Designing a minibinder against a TusA family sulfurtransferase

How do you cover a greasy patch of protein surface when it is ringed by charges of both signs? That was the problem posed by this site on a sulfurtransferase TusA family protein from Oceanospirillales. Methionine, leucine and proline side chains lay beside glutamates and arginines, so a binder had to bury hydrocarbon without leaving polar groups stranded.

Target sequence: MNKQPLSLEGATLPFWRYCSGEQQVIEFDSTGCECPLPMMNAMAGLERIARTGETLVMINGFEPQGLYERVRGCFAWRVEALDERRVMVVFTACDGCESHDFSDRYCKGG

Starting binder, 67 residues: QSFKEFIEFALELMREYKKQGPVSEEEAEKIAEKIKDEVLRKYGKEMTPQQFKNFYYFLEFVAESLQ

Co-folded model of the target and the binder:
Amino acid sequence: MNKQPLSLEGATLPFWRYCSGEQQVIEFDSTGCECPLPMMNAMAGLERIARTGETLVMINGFEPQGLYERVRGCFAWRVEALDERRVMVVFTACDGCESHDFSDRYCKGG
Amino acid sequence: QSFKEFIEFALELMREYKKQGPVSEEEAEKIAEKIKDEVLRKYGKEMTPQQFKNFYYFLEFVAESLQ
């Protein structure tokens, strides 16, 4: 599987893009990163897949429970244990979420 | 990379506040506002619209992390 680097605005971690079957996937690994870096980078990925219909794979040291509450209704996810220290969370966008803005408290014109 | 530099500065501020132990939701949001103001004062003219959006997600998660 040929993973290609993906430049994603608003991310601080490397993202990768590849095909898995007929699905286009973007992926990042935030294992060992200081909170809240995993969730910030996940939001950058989620913003992209909401527009593109790609799948987001997040590899992390724990389930990002705070993330789930924030994106419930606009994304579906499933969780798999990779090993005793890491999980993989797979997100897909729900219909009608292409233009959703998840930051309503701080989202002022800049 | 300038966005990574903005976030690293914000993390330094967050770490200092975390040394004081967990705080209430109200206090955490006030701290996140202070971090926002300091980062925007130093770097705000250098951020793109998408960087602002992701920075604001970061601040919400910072507030949760301080609790």

Nothing was measured in the lab: every structure and every effect described here was computed. The starting binder faced the target with helices 1 and 3, plus Thr48 in a loop. A script chose the mutations and applied them to the running best, which was also the yardstick for each variant. All mutations were in the binder.

1. F61M replaced a helix 3 phenylalanine that lay against the target's Pro36, Met39, Met43 and Arg70. This variant lost predicted affinity and was dropped. Met61 still reached Pro36 and Met39 and picked up Met40, but it gave up Met43 and Arg70. The binder's Asn54 also lost its contact with Ala44 and its hydrogen bond to the Gly10 backbone. A thin, flexible chain probably could not span this patch as the flat ring had.

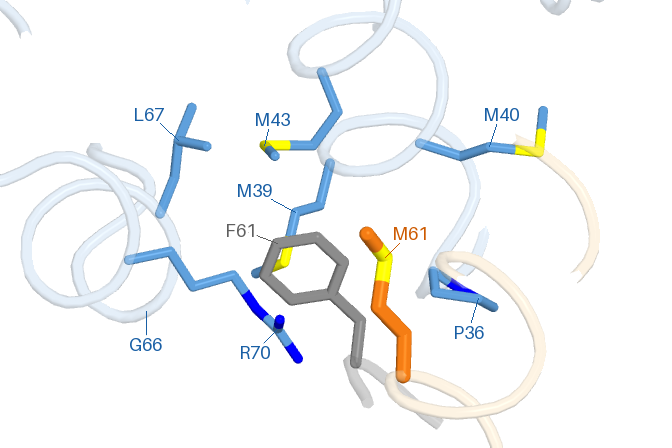
F61M near the target's Pro36, Met39, Met40, Met43 and Arg70, with the old side chain gray, the new one orange and target residues blue. Only one of the repeated predictions is pictured each time, with dashes for its possible hydrogen bonds; a bond that most other predictions lack is treated as absent in the text.

2. E33I changed a helix 2 glutamate that had no lasting contact with the target. With it applied, binding was presumably maintained, and the running best stayed as it was. Ile33 found no partner either, so trading charge for hydrocarbon here apparently mattered little to the interface.

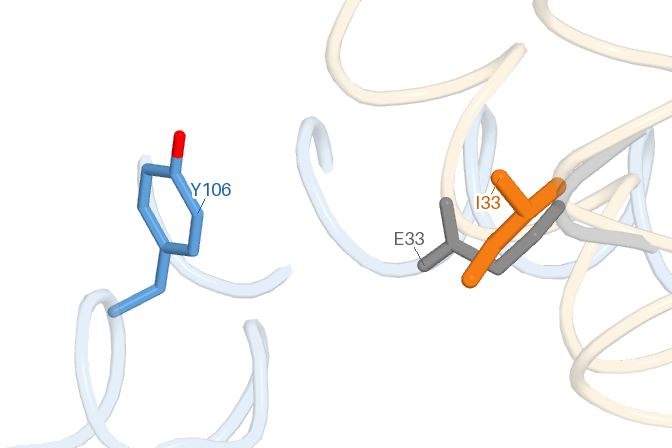
E33I, shown with the target's Tyr106.

3. I7G removed a helix 1 side chain that rested on the target's Thr12 and Met40. My guess from the prediction is that it greatly weakened binding, and it was discarded. The variant could not be placed on the target with any confidence. Glycine likely left a hole over Met40, and its flexibility may also have loosened the helix.

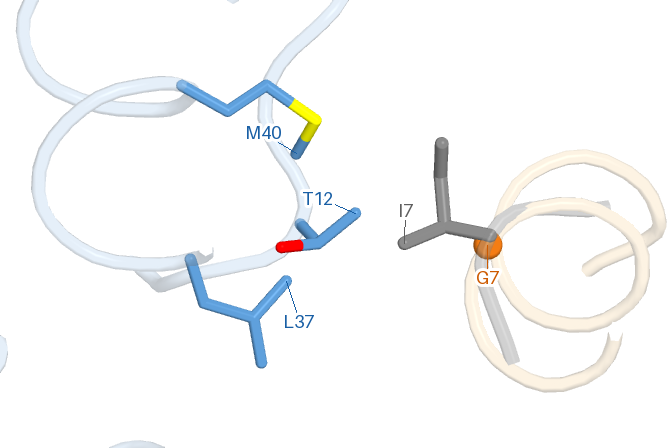
I7G laid onto the earlier design's pose, beside the target's Thr12, Leu37 and Met40.

4. N54F/S65W made two changes in helix 3. Asn54 had touched the target's Gly10 and Ala44 and hydrogen-bonded to the backbones of Gly10 and Met40, whereas Ser65 had no regular partner. The pair yielded a binder predicted to grip about as firmly as the running best, and it was not kept. Phe54 sat against Glu9, Gly10, Ala44 and Glu47, and Trp65 reached Cys35. However, the backbone hydrogen bonds were gone, as was the one from the binder's Thr48 to Glu9. Gains and losses may have canceled.

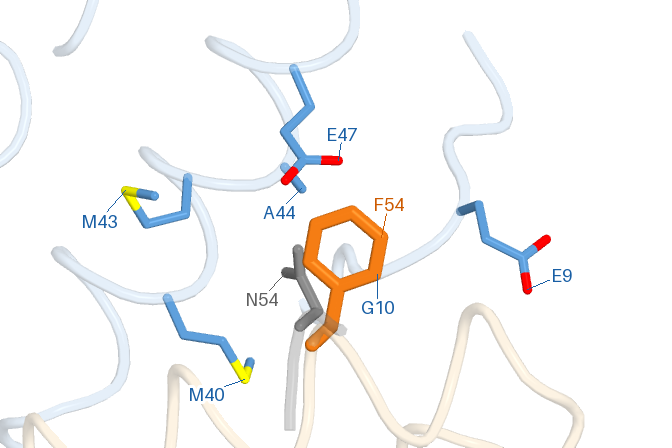
N54F among the target's Glu9, Gly10, Met40, Ala44 and Glu47.

5. S65W was then made alone, replacing that same unengaged serine near the end of helix 3. For this binder it helped predicted binding, and the variant became the running best. Trp65 lay against the target's Cys35, so the large indole probably covered surface that serine was too short to reach. By comparison, N54F seemed to have offset this benefit in variant 4.

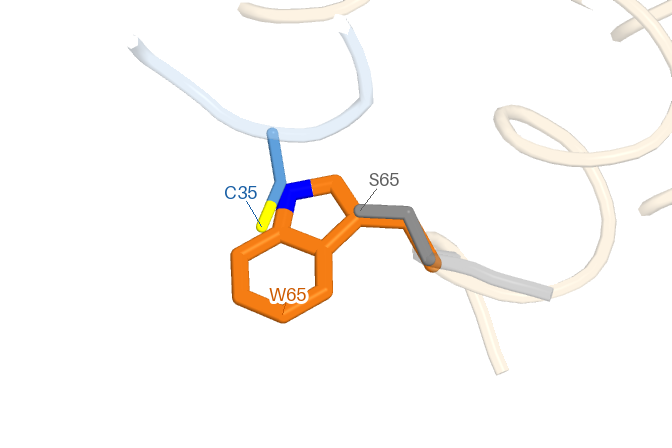
S65W next to the target's Cys35.

6. I7L/E64Q altered the isoleucine over the target's Thr12 and Met40, along with a helix 3 glutamate that formed a salt bridge with the target's Arg70. Relative to the running best, the pair made a far poorer binder in the prediction and was set aside. No reliable binding arrangement emerged. Glutamine could not supply the charge for a salt bridge, but this variant alone could not separate that loss from the change at position 7.

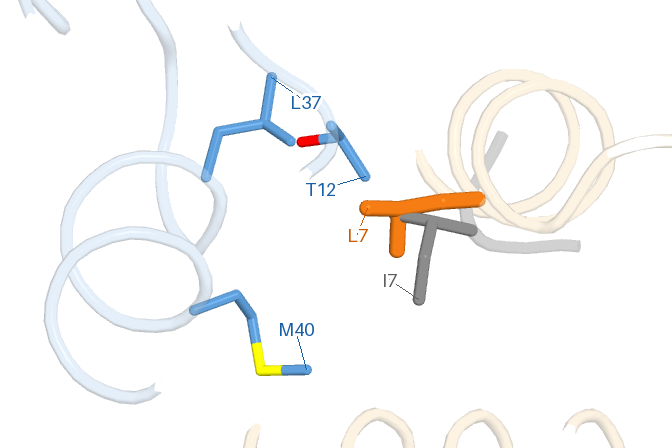
I7L with the target's Thr12, Leu37 and Met40.

7. Q50D replaced a helix 3 glutamine that touched the target's Glu9 and hydrogen-bonded to its Glu47. The variant lost computed affinity and was not carried forward. Asp50 no longer made that hydrogen bond, and it put a negative charge close to Glu9. Repulsion between the carboxylates was the likely cost, and new contacts from the binder's Gln51 to Glu9 and from Phe61 to Met40 did not make up for it.

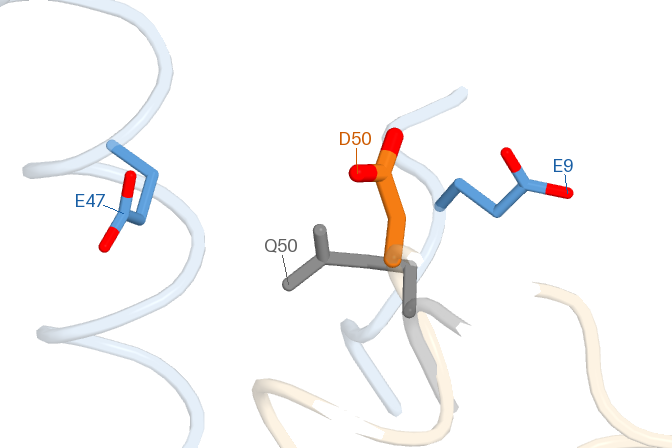
Q50D with the target's Glu9 and Glu47.

8. I7L, now by itself, exchanged the isoleucine on the target's Thr12 and Met40 for its isomer. With it applied, predicted binding was sharply reduced, and the running best stood. Again there was no trustworthy model of the complex, so I7L was enough to account for variant 6. Leucine is just as large and about as hydrophobic, but it branches one carbon farther from the backbone. Taken with the glycine result, this suggested that the position needed isoleucine's particular shape.

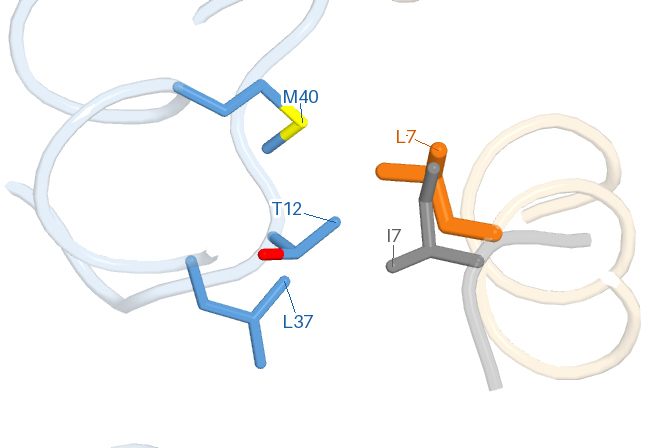
I7L as a single mutation, near the target's Thr12, Leu37 and Met40.

9. L11G/F58L trimmed two hydrophobic residues: Leu11 in helix 1, which touched the target's Leu37, and Phe58 in helix 3, which covered its Pro36 and Met40. My reading of the prediction is that the pair weakened binding severely, and it was dropped. The binder had no convincing position on the target. Both mutations took material away from the greasy center, so either could have been responsible.

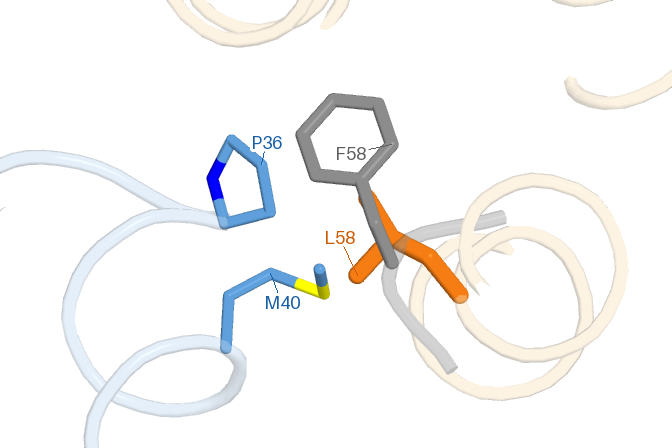
F58L beside the target's Pro36 and Met40.

10. M14F/Y56D changed Met14 in helix 1, which in the running best touched the target's Glu34 and Pro36, and Tyr56 in helix 3, which leaned on its Cys107. The resulting binder was modelled to grip less firmly and was not kept. Phe14 only grazed Glu34, Cys35 and Pro36, while Asp56 had no lasting contact. The rigid ring may have fitted less well than methionine, and aspartate was probably too short to reach Cys107.

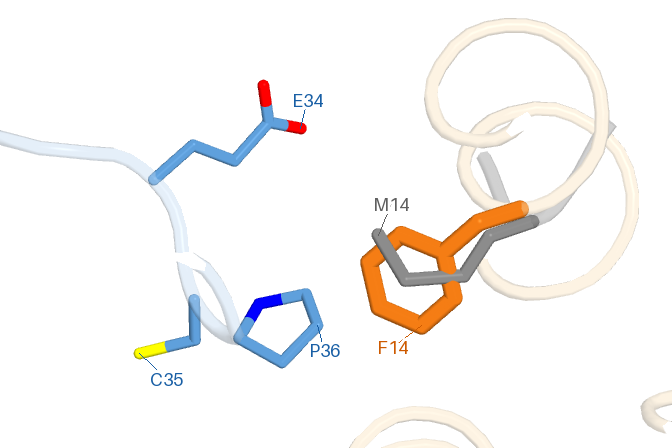
M14F near the target's Glu34, Cys35 and Pro36.

11. L11A/Y56F shortened the leucine against the target's Leu37 and removed the hydroxyl from the tyrosine against its Cys107. For this binder, the pair was predicted to hinder binding badly, and it was discarded. The complex could not be modelled with confidence. I suspected the loss of bulk at position 11, as in variant 9, though neither variant tested that alone.

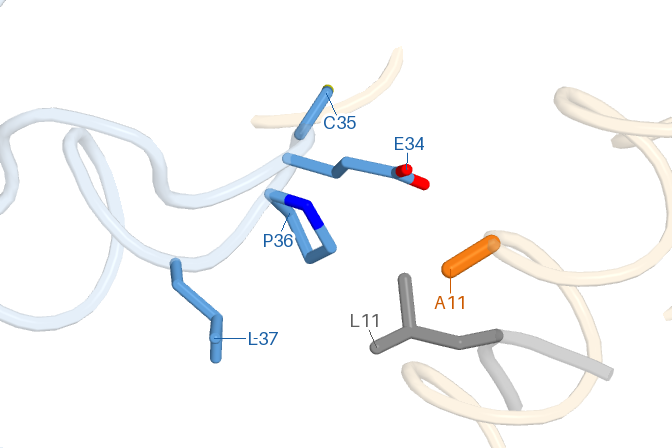
L11A with the target's Glu34, Cys35, Pro36 and Leu37.

12. Y57R/F61Y changed two rings in helix 3. Tyr57 had touched the target's Met43, Glu47, Phe102 and Ser103, with hydrogen bonds to Glu47 and the Phe102 backbone. Phe61 had covered Pro36, Met39, Met43 and Arg70. Relative to the running best, the pair made a much poorer predicted binder and was dropped. Arg57 was left with only a salt bridge to Glu47, whereas Tyr61 kept the old contacts and added Met40. The binder also shifted, losing Thr48's hold on Glu9 and Gln50's hydrogen bond to Glu47. Giving up the broad footprint of Tyr57 looked like the main cost, although the added hydroxyl at 61 could have contributed.

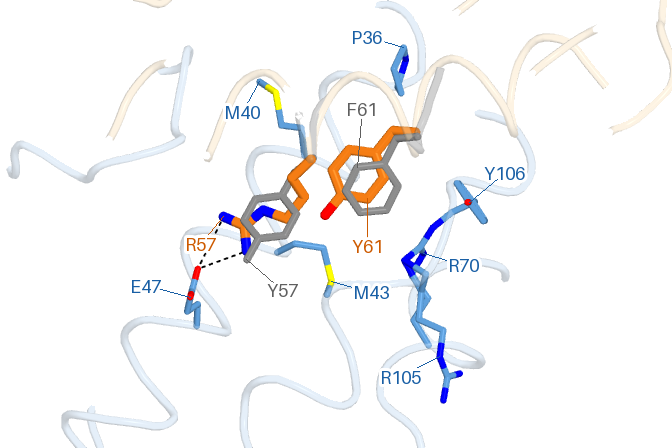
Y57R/F61Y with the old binder laid onto the new pose, near the target's Pro36, Met40, Met43, Glu47 and Arg70.

13. Y56F/E60N altered the tyrosine on the target's Cys107 and a helix 3 glutamate that touched its Tyr106 and formed a salt bridge with its Arg70. The variant lost predicted affinity, so the running best remained. Phe56 no longer held Cys107. Asn60 touched Tyr106 and hydrogen-bonded to its backbone but lost Arg70, and the binder's Asn54 lost its bond to Gly10. The missing charge pair was a plausible cause. Since Y56F gave a milder setback here, suspicion for variant 11 fell more heavily on L11A.

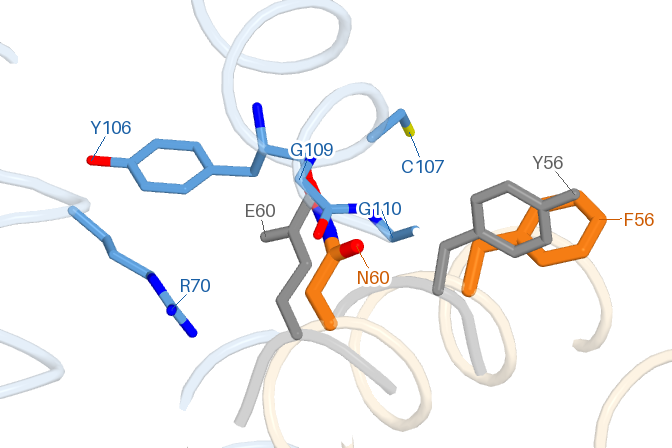
Y56F/E60N near the target's Arg70, Tyr106 and Cys107.

14. F3L/Y56L put leucine in place of Phe3, which lay in helix 1 against the target's Gly10, Thr12 and Met40, and of Tyr56, the partner of Cys107. With both applied, binding was presumably much reduced, and neither was kept. Leu3 retained Gly10 and Thr12 but fell short of Met40, Leu56 had no regular contact, and the binder's Glu60 packed less well against Arg70. Both leucines seemed to lack the reach of the rings they replaced.

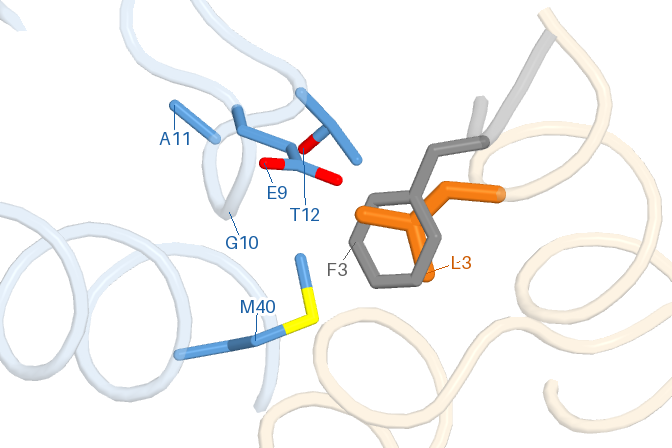
F3L beside the target's Gly10, Thr12 and Met40.

15. L11F/F61W enlarged the leucine on the target's Leu37 and the phenylalanine on its Pro36, Met39, Met43 and Arg70. My guess, going by the model, is that this weakened binding drastically, and the pair was discarded. No dependable bound arrangement was found. One or both larger rings may have crowded an already close fit.

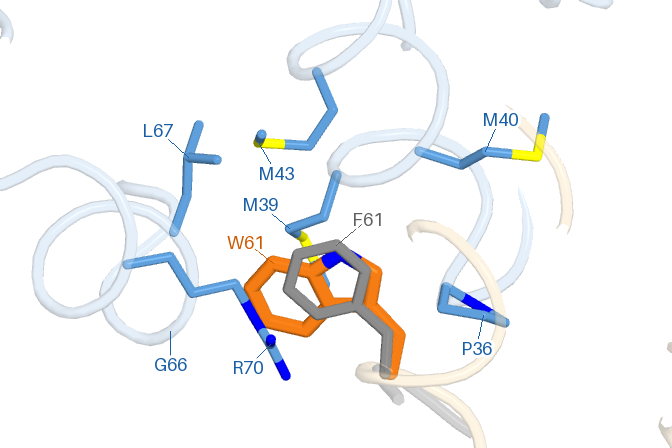
F61W laid onto the earlier design's pose, among the target's Pro36, Met39, Met43, Leu67 and Arg70.

16. F6M/E60D changed a helix 1 phenylalanine with no lasting target contact and shortened the glutamate that met the target's Arg70 and Tyr106. This yielded a binder expected to grip more firmly, and it became the running best. Met6 stayed off the target. Asp60 kept both partners and the salt bridge, while adding a contact with Ser103 and a hydrogen bond to the Tyr106 backbone. Unlike Asn60, it offered both that bond and a negative charge, which may explain the gain, though an indirect effect of Met6 was not excluded.

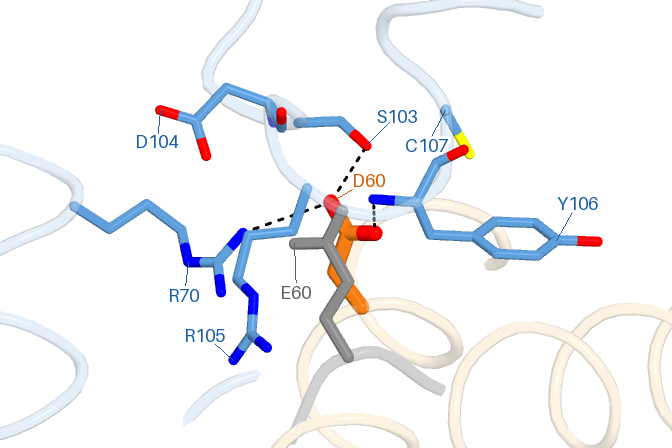
E60D with the target's Arg70, Ser103 and Tyr106.

17. Q50T/N54F replaced the glutamine that touched the target's Glu9 and bonded to its Glu47, and the asparagine that bonded to the backbones of its Gly10 and Met40. For this binder, the pair hindered predicted binding and was dropped. Thr50 kept only Glu9. Phe54 spread over Glu9, Gly10, Met43, Ala44 and Glu47, but without hydrogen bonds. Elsewhere, the binder's Lys4 lost Thr12, Thr48 packed less well on Glu9, and Glu64 lost a salt bridge with Arg105. As in variant 4, the bulky ring may have disturbed its surroundings.

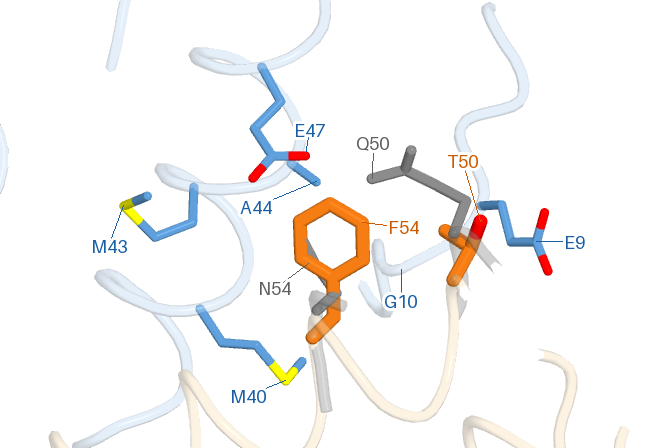
Q50T/N54F near the target's Glu9, Gly10, Met43, Ala44 and Glu47.

18. Q50T/V62G combined the same change beside the target's Glu9 and Glu47 with removal of a helix 3 valine that rested on its Pro36. Relative to the running best, this made a better predicted binder, and both mutations were carried forward. Thr50 touched Glu9, while Gly62 hardly brushed Pro36. The binder's Phe58 now reached Leu37, and Trp65 extended onto Glu34 and Pro36, although Asn54 lost both backbone hydrogen bonds. Removing the valine may have let the neighboring rings settle closer, but neither mutation was tested alone.

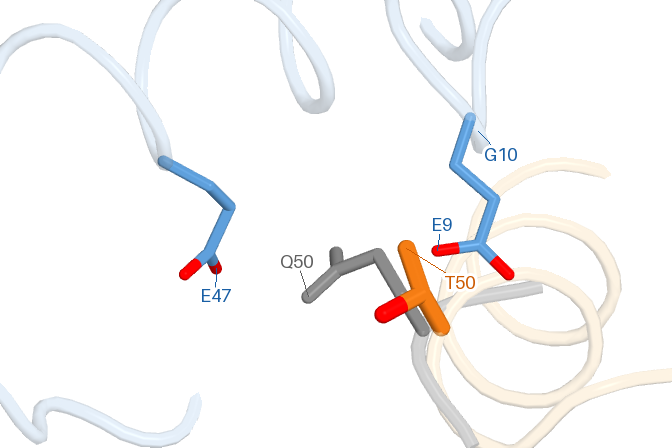
Q50T with the target's Glu9, Gly10 and Glu47.

19. K4Q/W65Y changed a helix 1 lysine that touched the target's Thr12 and the tryptophan that covered its Glu34, Cys35 and Pro36. The variant kept roughly the same predicted affinity and did not displace the running best. Gln4 only skimmed Thr12 and Tyr65 held just Cys35, while the binder's Tyr57 picked up a hydrogen bond to the Phe102 backbone. That bond may have compensated, or a ring on Cys35 may have been most of what position 65 needed.

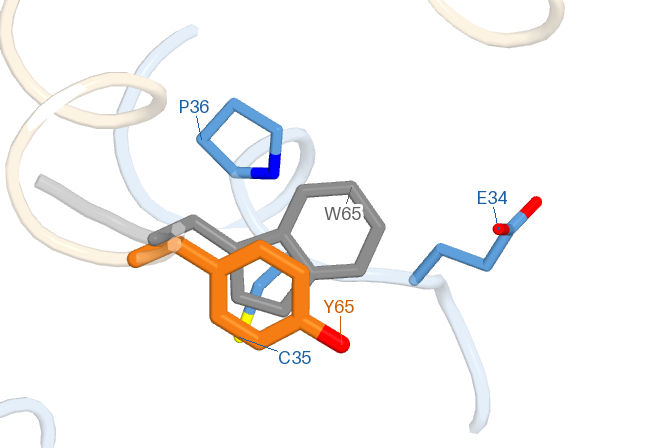
W65Y beside the target's Glu34, Cys35 and Pro36.

The best design overall was variant 18, carrying F6M/Q50T/E60D/V62G/S65W. Its predicted binding was far better than that of the start, and its interface was modelled with confidence.

Final binder: QSFKEMIEFALELMREYKKQGPVSEEEAEKIAEKIKDEVLRKYGKEMTPTQFKNFYYFLDFGAEWLQ

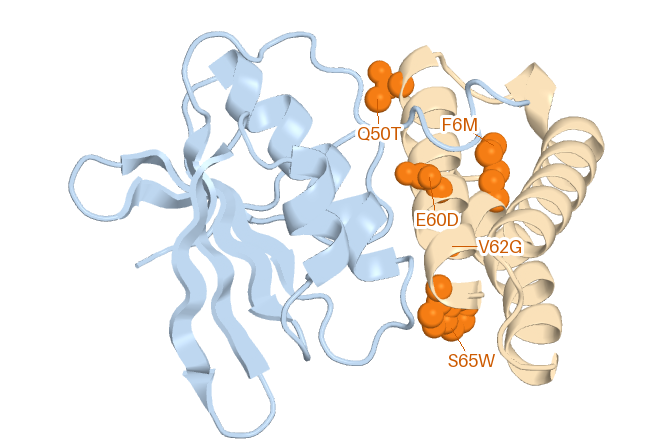
The whole final complex, with the target pale blue, the binder pale orange and the side chains that differ from the start as orange spheres.

So what did this target want? Above all, the predictions favored closely fitted hydrophobic side chains over its Pro36, Leu37, Met39, Met40 and Met43. On the binder, that meant Phe3, Ile7, Leu11 and Met14 in helix 1, with Phe58 and Phe61 in helix 3. The evidence was most direct for Ile7 and Phe61, since the others were only changed in pairs. Around this center, the predictions favored Tyr57 spanning the target's Met43, Glu47 and Phe102, Tyr56 on Cys107, and an aromatic ring at 65 on Cys35. Glycine at 62, tested only with Thr50, appeared to leave useful room.

At the rim, the favored design matched the target's charges. The binder's Asp60 and Glu64 faced Arg70, with Glu64 also reaching Arg105, while its Arg15 and Lys53 paired with Glu34 and Glu47. Neutral polar residues at 48 and 50 suited the target's Glu9.

The predictions argued against an acid at binder position 50, phenylalanine at 54, and reshaping or resizing the central hydrophobic residues. At position 7, even swapping isoleucine for leucine carried a large predicted cost.